Target, a PIN domain-containing protein from Acidobacteriota: MSYFTYDTSVIISRKLADLPGLPGSFLMSAVVLMELTASARDDSERKLYERLFRQYQQDNSLIVPDDDDWLLASRILFWLTQGRRRTARGKLKRMPTGAAQRMALDVLIAVSARRWKATVVTENYDDFKAIQRYCNTKVAKASDFFRRR
Starting binder, a 69-residue minibinder: DEEERAERSRLFLALIIYLAYLNALARSPGSGGLSPEDVEELRREFRKYLEDALDDYERYREERRRRRQ

Predicted complex (target, then binder):
């Protein structure tokens, strides 16, 4: 069975027309649901996301980082943010502070998906390719994934 | 049973995607030719749909659990 999960970029950018005929079984990332819940526009919508979390949880279709995932994620985030990058011209370039914080969620999404051997489908392919250098995770460009039949 | 679970997972994913789309419309008034009031009405109606779908599935799951006992 082939599993896939979406990062938040796909959920906010995709249309319902893209869903029919998709291969494999979808698993929901708890990290993505956390992002969506935090973006809820009112308490009623927040509660709906909480109910959705429980539905995926009860169906064993929810990807949740475990303690080893958190440890690995911390290591990967350190490598991505603490000057592991080298410039082509020898100058040290640091990621903008906000970018490192946004990347923490992407790292958790990618690392936690590994246990299910789930492919992370994303509109931010280059970000996940950077993460892939440090962990064995599958990543697909959303444009390629949704063109397949 | 696994196929049924996969179908429900896709159903709720579709509902989540549509909710996210309506929220994006709310942030960009006039996009798609809808007024801010029209977007909020669609969001309200869709949330009711989602609540009903969740209620129905939770009822189904509770009935199934009781029959196994």
């Amino acid at each position: 069975m082939s599993y896939f999960t979406y990062d938040t970029s796909v959920i906010i950018s995709r249309k319902l027309a893209d869903l029919p005929g998709l291969p494999g079984s979808f698993l929901m990332s708890a990290v993505v649901l956390m992002e969506l819940t935090a973006s809820a526009r009112d308490d009623s919508e927040r509660k709906l996301y909480e109910r959705l979390f429980r539905q995926y949880q009860q169906d064993n279709s929810l990807i949740v980082p475990d303690d080893d995932d958190w440890l690995l994620a911390s290591r990967i985030l350190f490598w991505l943010t603490q000057g592991r990058r080298r410039t082509a011209r020898g100058k040290l370039k640091r990621m903008p502070t906000g970018a490192a914080q946004r990347m923490a969620l992407d790292v958790l999404i990618a690392v936690s998906a590994r246990r299910w051997k789930a492919t992370v489908v994303t509109e931010n392919y280059d970000d996940f390719k950077a993460i892939q250098r440090y962990c064995n995770t599958k990543v697909a460009k959303a444009s390629d994934f949704f063109r397949r039949r | 049973d696994e196929e049924e679970r996969a179908e429900r997972s896709r159903l709720f994913l579709a509902l989540i995607i549509y909710l996210a789309y309506l929220n994006a419309l709310a942030r960009s008034p006039g996009s798609g030719g809808l007024s801010p009031e029209d977007v909020e009405e669609l969001r309200r109606e869709f949330r009711k749909y989602l609540e009903d779908a969740l209620d129905d599935y939770e009822r189904y799951r509770e009935e199934r659990r009781r029959r196994r006992q």

The binder presents two helices to a mixed surface on the target. Greasy target residues (I11, L16, L19, L48, L52) lie among aromatic ones (Y6, F26, Y49, Y56) and charged ones (R41, D42, E45, R51, D59). Binder helix 1 supplies L13, I16, I17 and L19 to the greasy parts, while S9 and R10 hydrogen-bond to the loop around F26. Helix 2 supplies R43, D55 and E58, which form salt bridges with E45 and R51, and L50 and L54, which pack beside them. Structures and binding outcomes alike are computed by a structure prediction model that rates the interface; none is measured. Each mutant is compared with the current lead, at first the starting binder.

The first mutant combines L13V, R43I and L54Q. Binding of the target by this binder after these substitutions is predicted to deteriorate greatly, and the lead is unchanged. In the lead, L13 packs on target Y6 and F26, R43 forms a salt bridge with E45, and L54 packs on R51 and Q55. The new side chains are not placed reliably. A plausible reason is that isoleucine cannot replace the charge of R43, but the three effects are not separated.

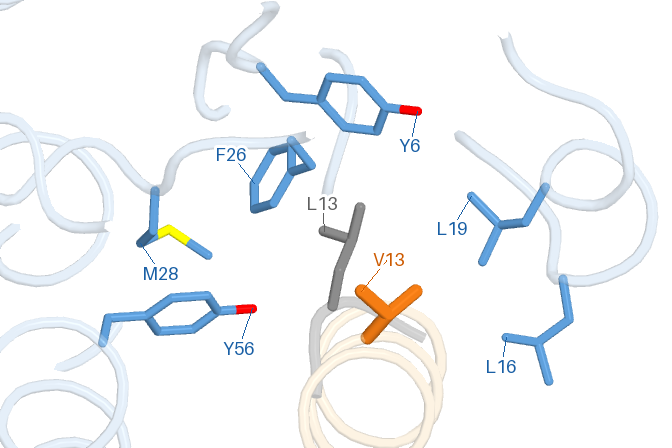
Close-up of L13V, laid onto the earlier design's pose, with the old side chain gray, the new one orange and target residues including Y6, F26 and Y56 blue. Each close-up shows one of several predicted models, with close polar atoms joined by dashes; the discussion ignores those that don't recur across predictions.

The next mutant carries R8Y, on helix 1. The predicted binding outcome, with the current lead as the point of comparison, is a wash, and R8Y is not carried forward. R8 forms a salt bridge with target D59; Y8 makes no lasting contact. S9 and R10 also lose hydrogen bonds, while R27 gains one to the backbone of S39. The salt bridge from R8 probably adds little here.

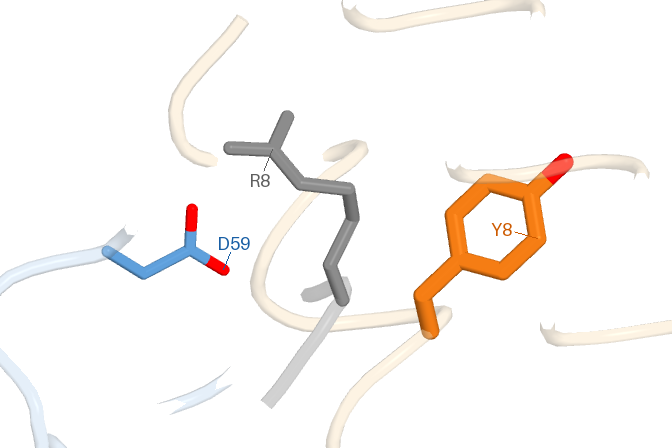
Close-up of R8Y beside target D59.

E2H, R27E and R43E are then combined. Following these substitutions, the target is expected to be bound far worse than by the current lead, which stays. E2 packs on target M1, R27 sits near R41 with like charge, and R43 pairs with E45. No trustworthy placement emerges for the new residues. E43 would bring a negative charge towards E45, a likely source of repulsion, though the loss cannot be assigned to one substitution.

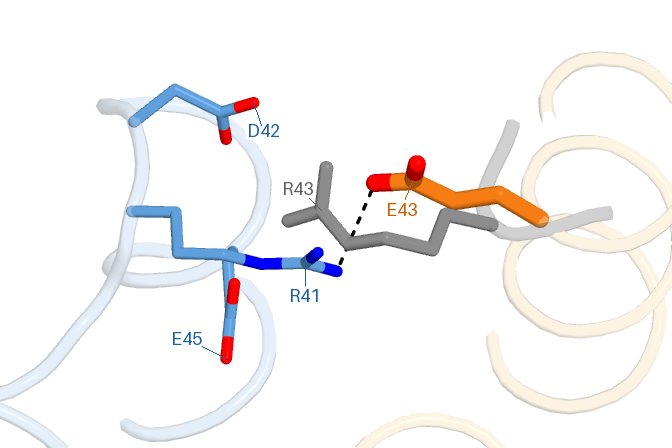
Close-up of R43E near target R41, D42 and E45.

Another helix 1 mutant joins S9W, I17W and Y18V. Binding of the target by this binder after the three changes is predicted to deteriorate, and the lead is retained. S9 hydrogen-bonds to the backbone of target F26, I17 packs on I11 and L19, and Y18 packs on L16. The model gives no dependable position for the replacements. Tryptophan may be too bulky for the places held by serine and isoleucine, but the trial does not show which change matters.

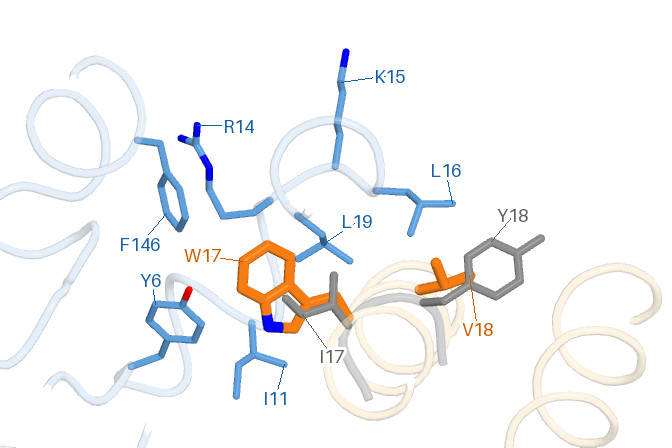
Close-up of I17W and Y18V near target I11, L16 and L19.

N23R, R27Q and R61L come next. The predicted binding outcome, against the current lead, is a loss, so none is kept. N23 packs on target R41 and hydrogen-bonds to E45; R23 turns to S39 instead. Q27 has no stable contact, and L61 only grazes Q55 and Q58, where R61 had a salt bridge with D59. A second positive charge near R41 may be unfavorable, but the substitutions remain entangled.

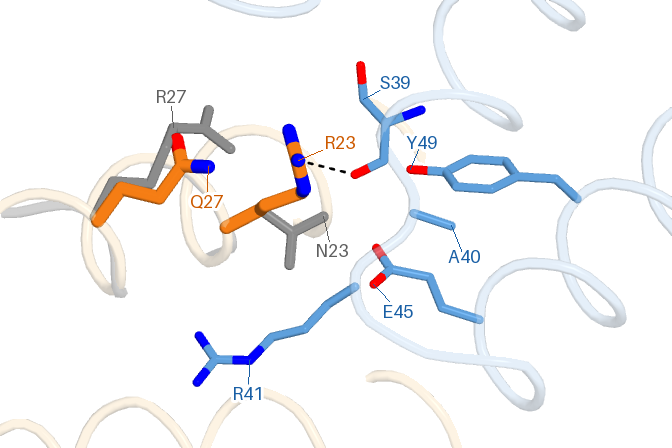
Close-up of N23R and R27Q near target S39, R41 and E45.

R61E is tested alone, at the end of helix 2. Following this substitution, the target is predicted to be bound better than by the current lead, and R61E is carried forward. R61 hydrogen-bonds to target Q58 and forms a salt bridge with D59; E61 keeps no steady contact, and Y57 loses its hydrogen bond to D59. The listed contacts only diminish, so they do not explain the gain.

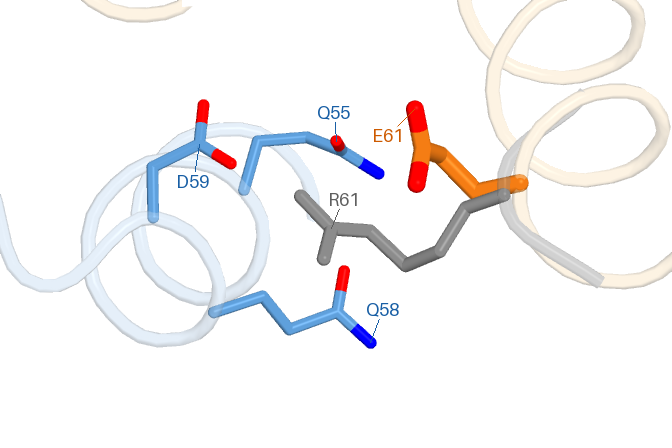
Close-up of R61E near target Q55, Q58 and D59.

On this new lead, I17F enlarges a side chain in the middle of helix 1. Binding of the target by this binder after I17F is predicted to deteriorate greatly, and I17 stays. I17 packs on target I11, K15 and L19. F17 touches more residues, reaching Y6, V10 and R14 as well, while S9 loses its hydrogen bond to the F26 backbone. The larger ring may crowd this spot, so that extra contact does not pay.

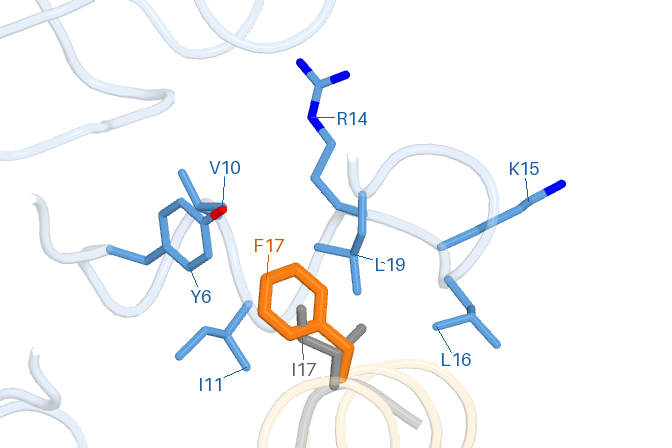
Close-up of I17F among target Y6, I11, R14 and L19.

I16Y changes the neighboring residue. The predicted binding outcome, with the current lead as the point of comparison, is a large loss, and I16 remains. I16 packs on target L52, whereas Y16 has no reliably modelled position. The bulk of tyrosine is a possible cause.

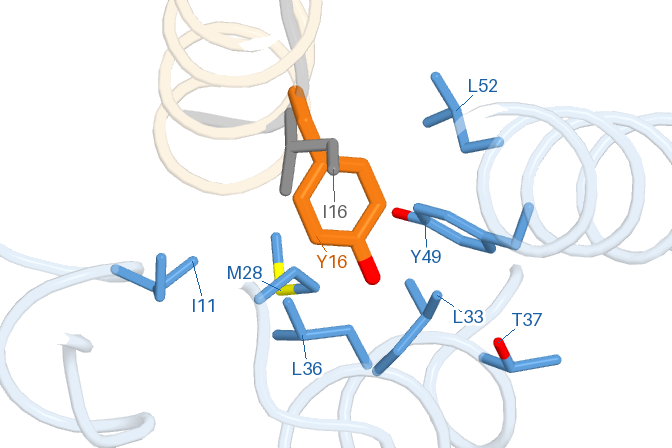
Close-up of I16Y near target M28, Y49 and L52.

L54I, on helix 2, swaps one greasy side chain for another of equal size. Following L54I, the target is expected to be bound far worse than by the current lead, which is kept. Both L54 and I54 pack on target R51 and L52, and A20 even gains contacts with I11 and I12. The contacts do not account for the drop; the different branching of isoleucine may matter.

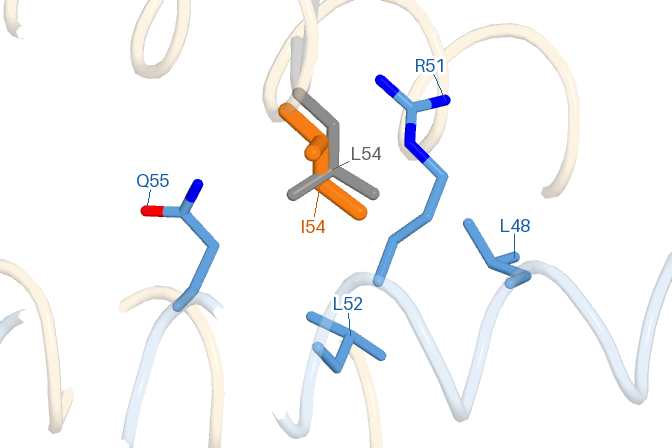
Close-up of L54I near target L48, R51, L52 and Q55.

I16T, E40D and E51N are made together. Binding of the target by this binder after these substitutions is predicted to improve, and all three are carried forward. I16 packs on target L52; T16 instead packs on M28 and hydrogen-bonds to Y56. E51 packs on L48, while N51 hydrogen-bonds to R51. Residue 40 has no steady contact before or after. Elsewhere, E2 gains a hydrogen bond to Y3, and R5 gains them to S25 and S61. The new polar contacts may help, but the credit cannot be divided.

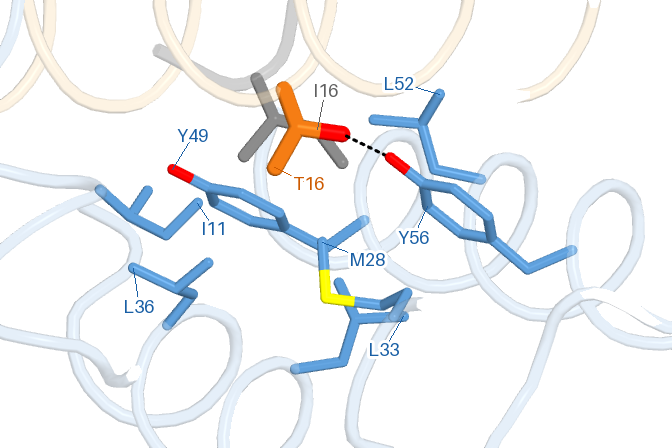
Close-up of I16T near target M28, L52 and Y56.

The next mutant of this updated lead has F12Y, L13N and E61R. The predicted binding outcome, against the current lead, is a large loss, and nothing is adopted. F12 packs on target Q55 and Y56; Y12 keeps only Q55. N13 keeps F26 but loses Y6, while R61 regains its contacts with Q58. Polar asparagine is probably a poor replacement for leucine beside those aromatic rings, although the shares of the three changes are unknown.

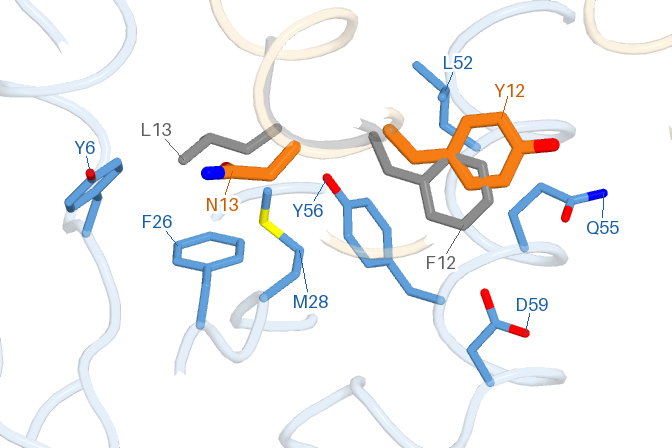
Close-up of F12Y and L13N near target Y6, F26, Q55 and Y56.

A6R, F12Y and I17F follow as a set. After these substitutions, the target is predicted to be bound far worse than by the current lead, which stands. R6 only brushes target M1 and S25, as A6 does with S25. Y12 adds a hydrogen bond to Q55, and F17 spreads over Y6, V10, I11, R14 and L19. Crowding by F17 is again a possible reason, but the set does not isolate it.

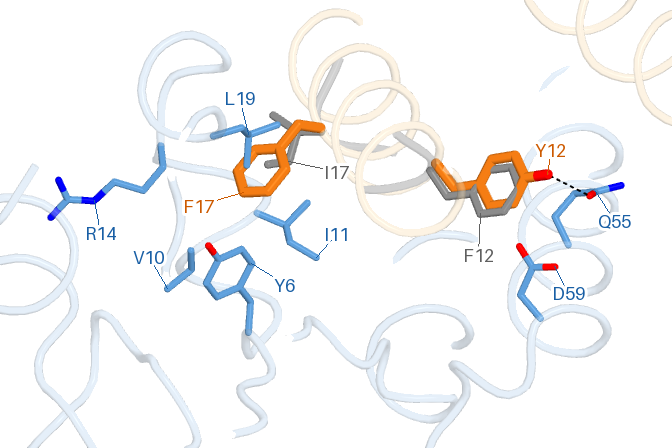
Close-up of F12Y and I17F near target Y6, I11, L19 and Q55.

A24R places a long charged side chain on helix 1 where A24 touches nothing steadily. Binding of the target by this binder after A24R is predicted to remain comparable, and A24 is kept. R24 packs on target I12 and hydrogen-bonds to its backbone. These added contacts bring no predicted benefit, perhaps because holding a flexible arginine in place offsets them.

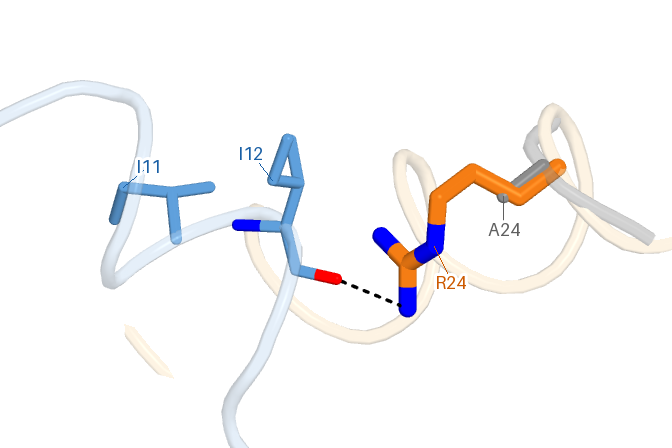
Close-up of A24R near target I11 and I12.

R5L, L19Y and L50M are combined. The predicted binding outcome, relative to the current lead, is a large loss, so the lead is unchanged. R5 hydrogen-bonds to target S25 and S61; L5 merely skims D59. Y19 keeps the contacts of L19 with L48 and Y49 and adds E45, and M50 adds L52 to L48. Leucine cannot supply the hydrogen bonds of R5, which may contribute, but no single change can be blamed.

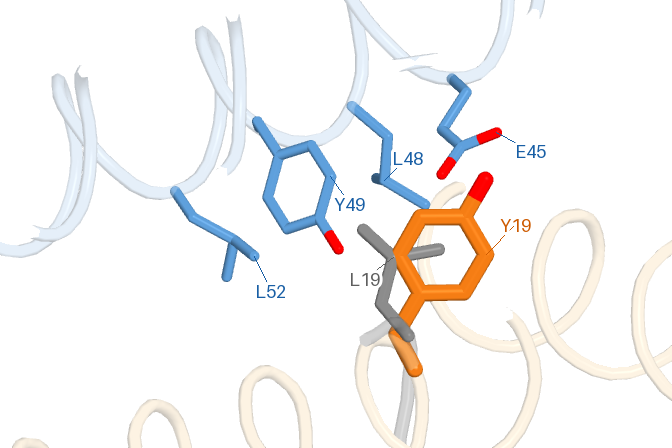
Close-up of L19Y near target E45, L48 and Y49.

S31E lies in the loop between the helices. Following S31E, the target is predicted to be bound as well as by the current lead, and S31 is retained. Neither S31 nor E31 has a steady contact with the target, which fits the absence of a clear effect, though S9 loses its packing on F26.

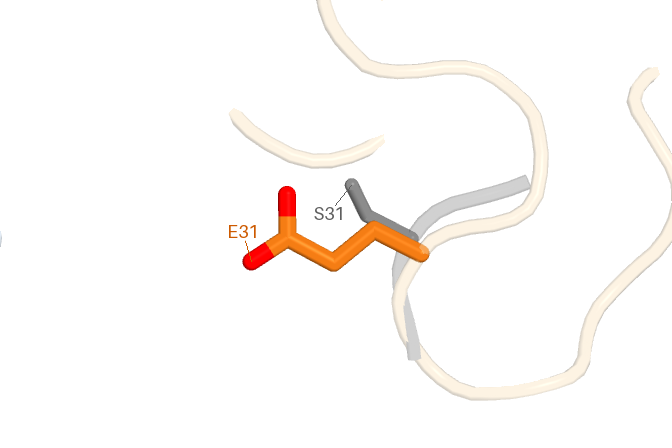
Close-up of S31E, with no target residue close enough to be drawn.

N23K revisits helix 1 near target R41. Binding of the target by this binder after N23K is predicted to deteriorate greatly, and N23 stays. N23 packs on R41 and hydrogen-bonds to the backbone of S39. K23 keeps that bond and adds contacts with the S39 side chain, but loses the packing on R41, as does A26. Placing another positive charge near R41 is a likely problem.

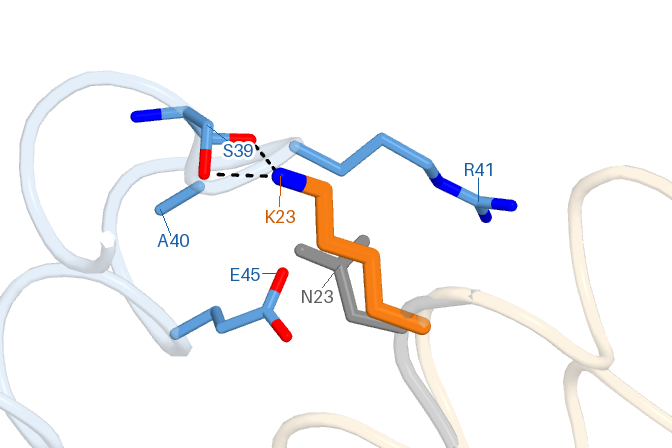
Close-up of N23K near target S39, R41 and E45.

L50I alters helix 2 where it meets target L48. The predicted binding outcome, with the current lead as the point of comparison, is a loss, and L50 is kept. Both L50 and I50 pack on L48, and L15 gains contact with L52, while S9 loses packing on F26. These contacts give no clear reason; side-chain shape may be involved.

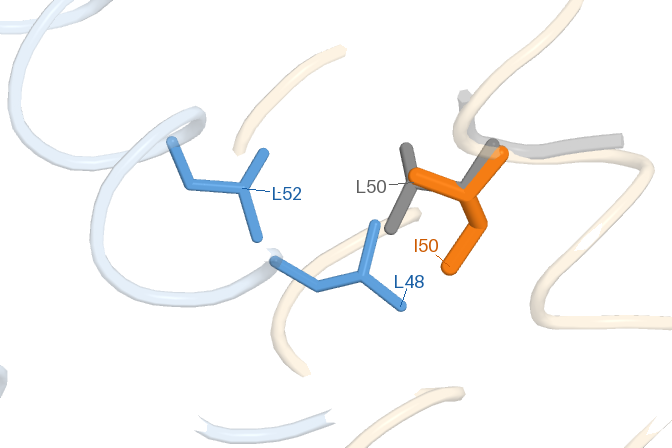
Close-up of L50I near target L48 and L52.

The best design overall is therefore the starting binder with I16T, E40D, E51N and R61E, and it is predicted to bind far better than the start.

Final binder: DEEERAERSRLFLALTIYLAYLNALARSPGSGGLSPEDVDELRREFRKYLNDALDDYERYEEERRRRRQ

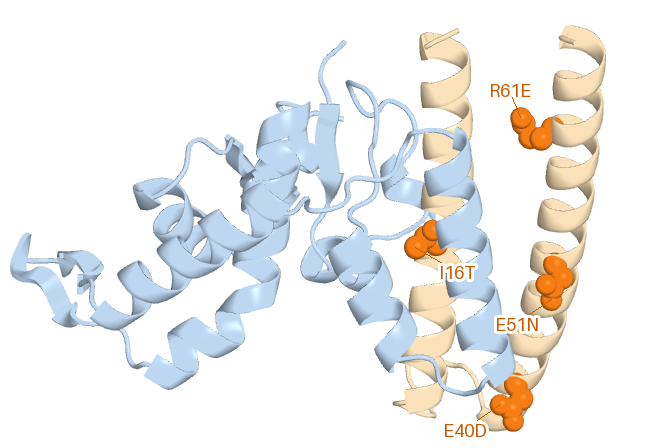
The whole final complex, with the target pale blue, the binder pale orange and the side chains that differ from the start shown as orange spheres.

The predictions favor a binder whose first helix fits the greasy and aromatic patch closely. Position 17 wants isoleucine against I11 and L19: phenylalanine alone is costly despite wider contact. Position 16 does not suit tyrosine, while threonine is accepted within a favorable set. Leucine at 13 and phenylalanine at 12 look worth keeping, although their replacements were tried only in combinations. Near R41, position 23 favors neutral asparagine; lysine is harmful alone, and arginine appears in a weaker set.

On helix 2, leucine is favored over isoleucine at both 50 and 54, beside L48 and R51. Arginine at 43 suits the acidic D42 and E45, and its replacements appear only in losing combinations. D55 and E58 pair with R51 and were never varied. At 61, glutamate is favored over arginine, for reasons the contacts do not reveal. Positions 8, 24 and 31 tolerate the single changes tried. The main things to avoid are added bulk at 16 and 17, added positive charge at 23, and the assumption that more contacts mean stronger predicted binding.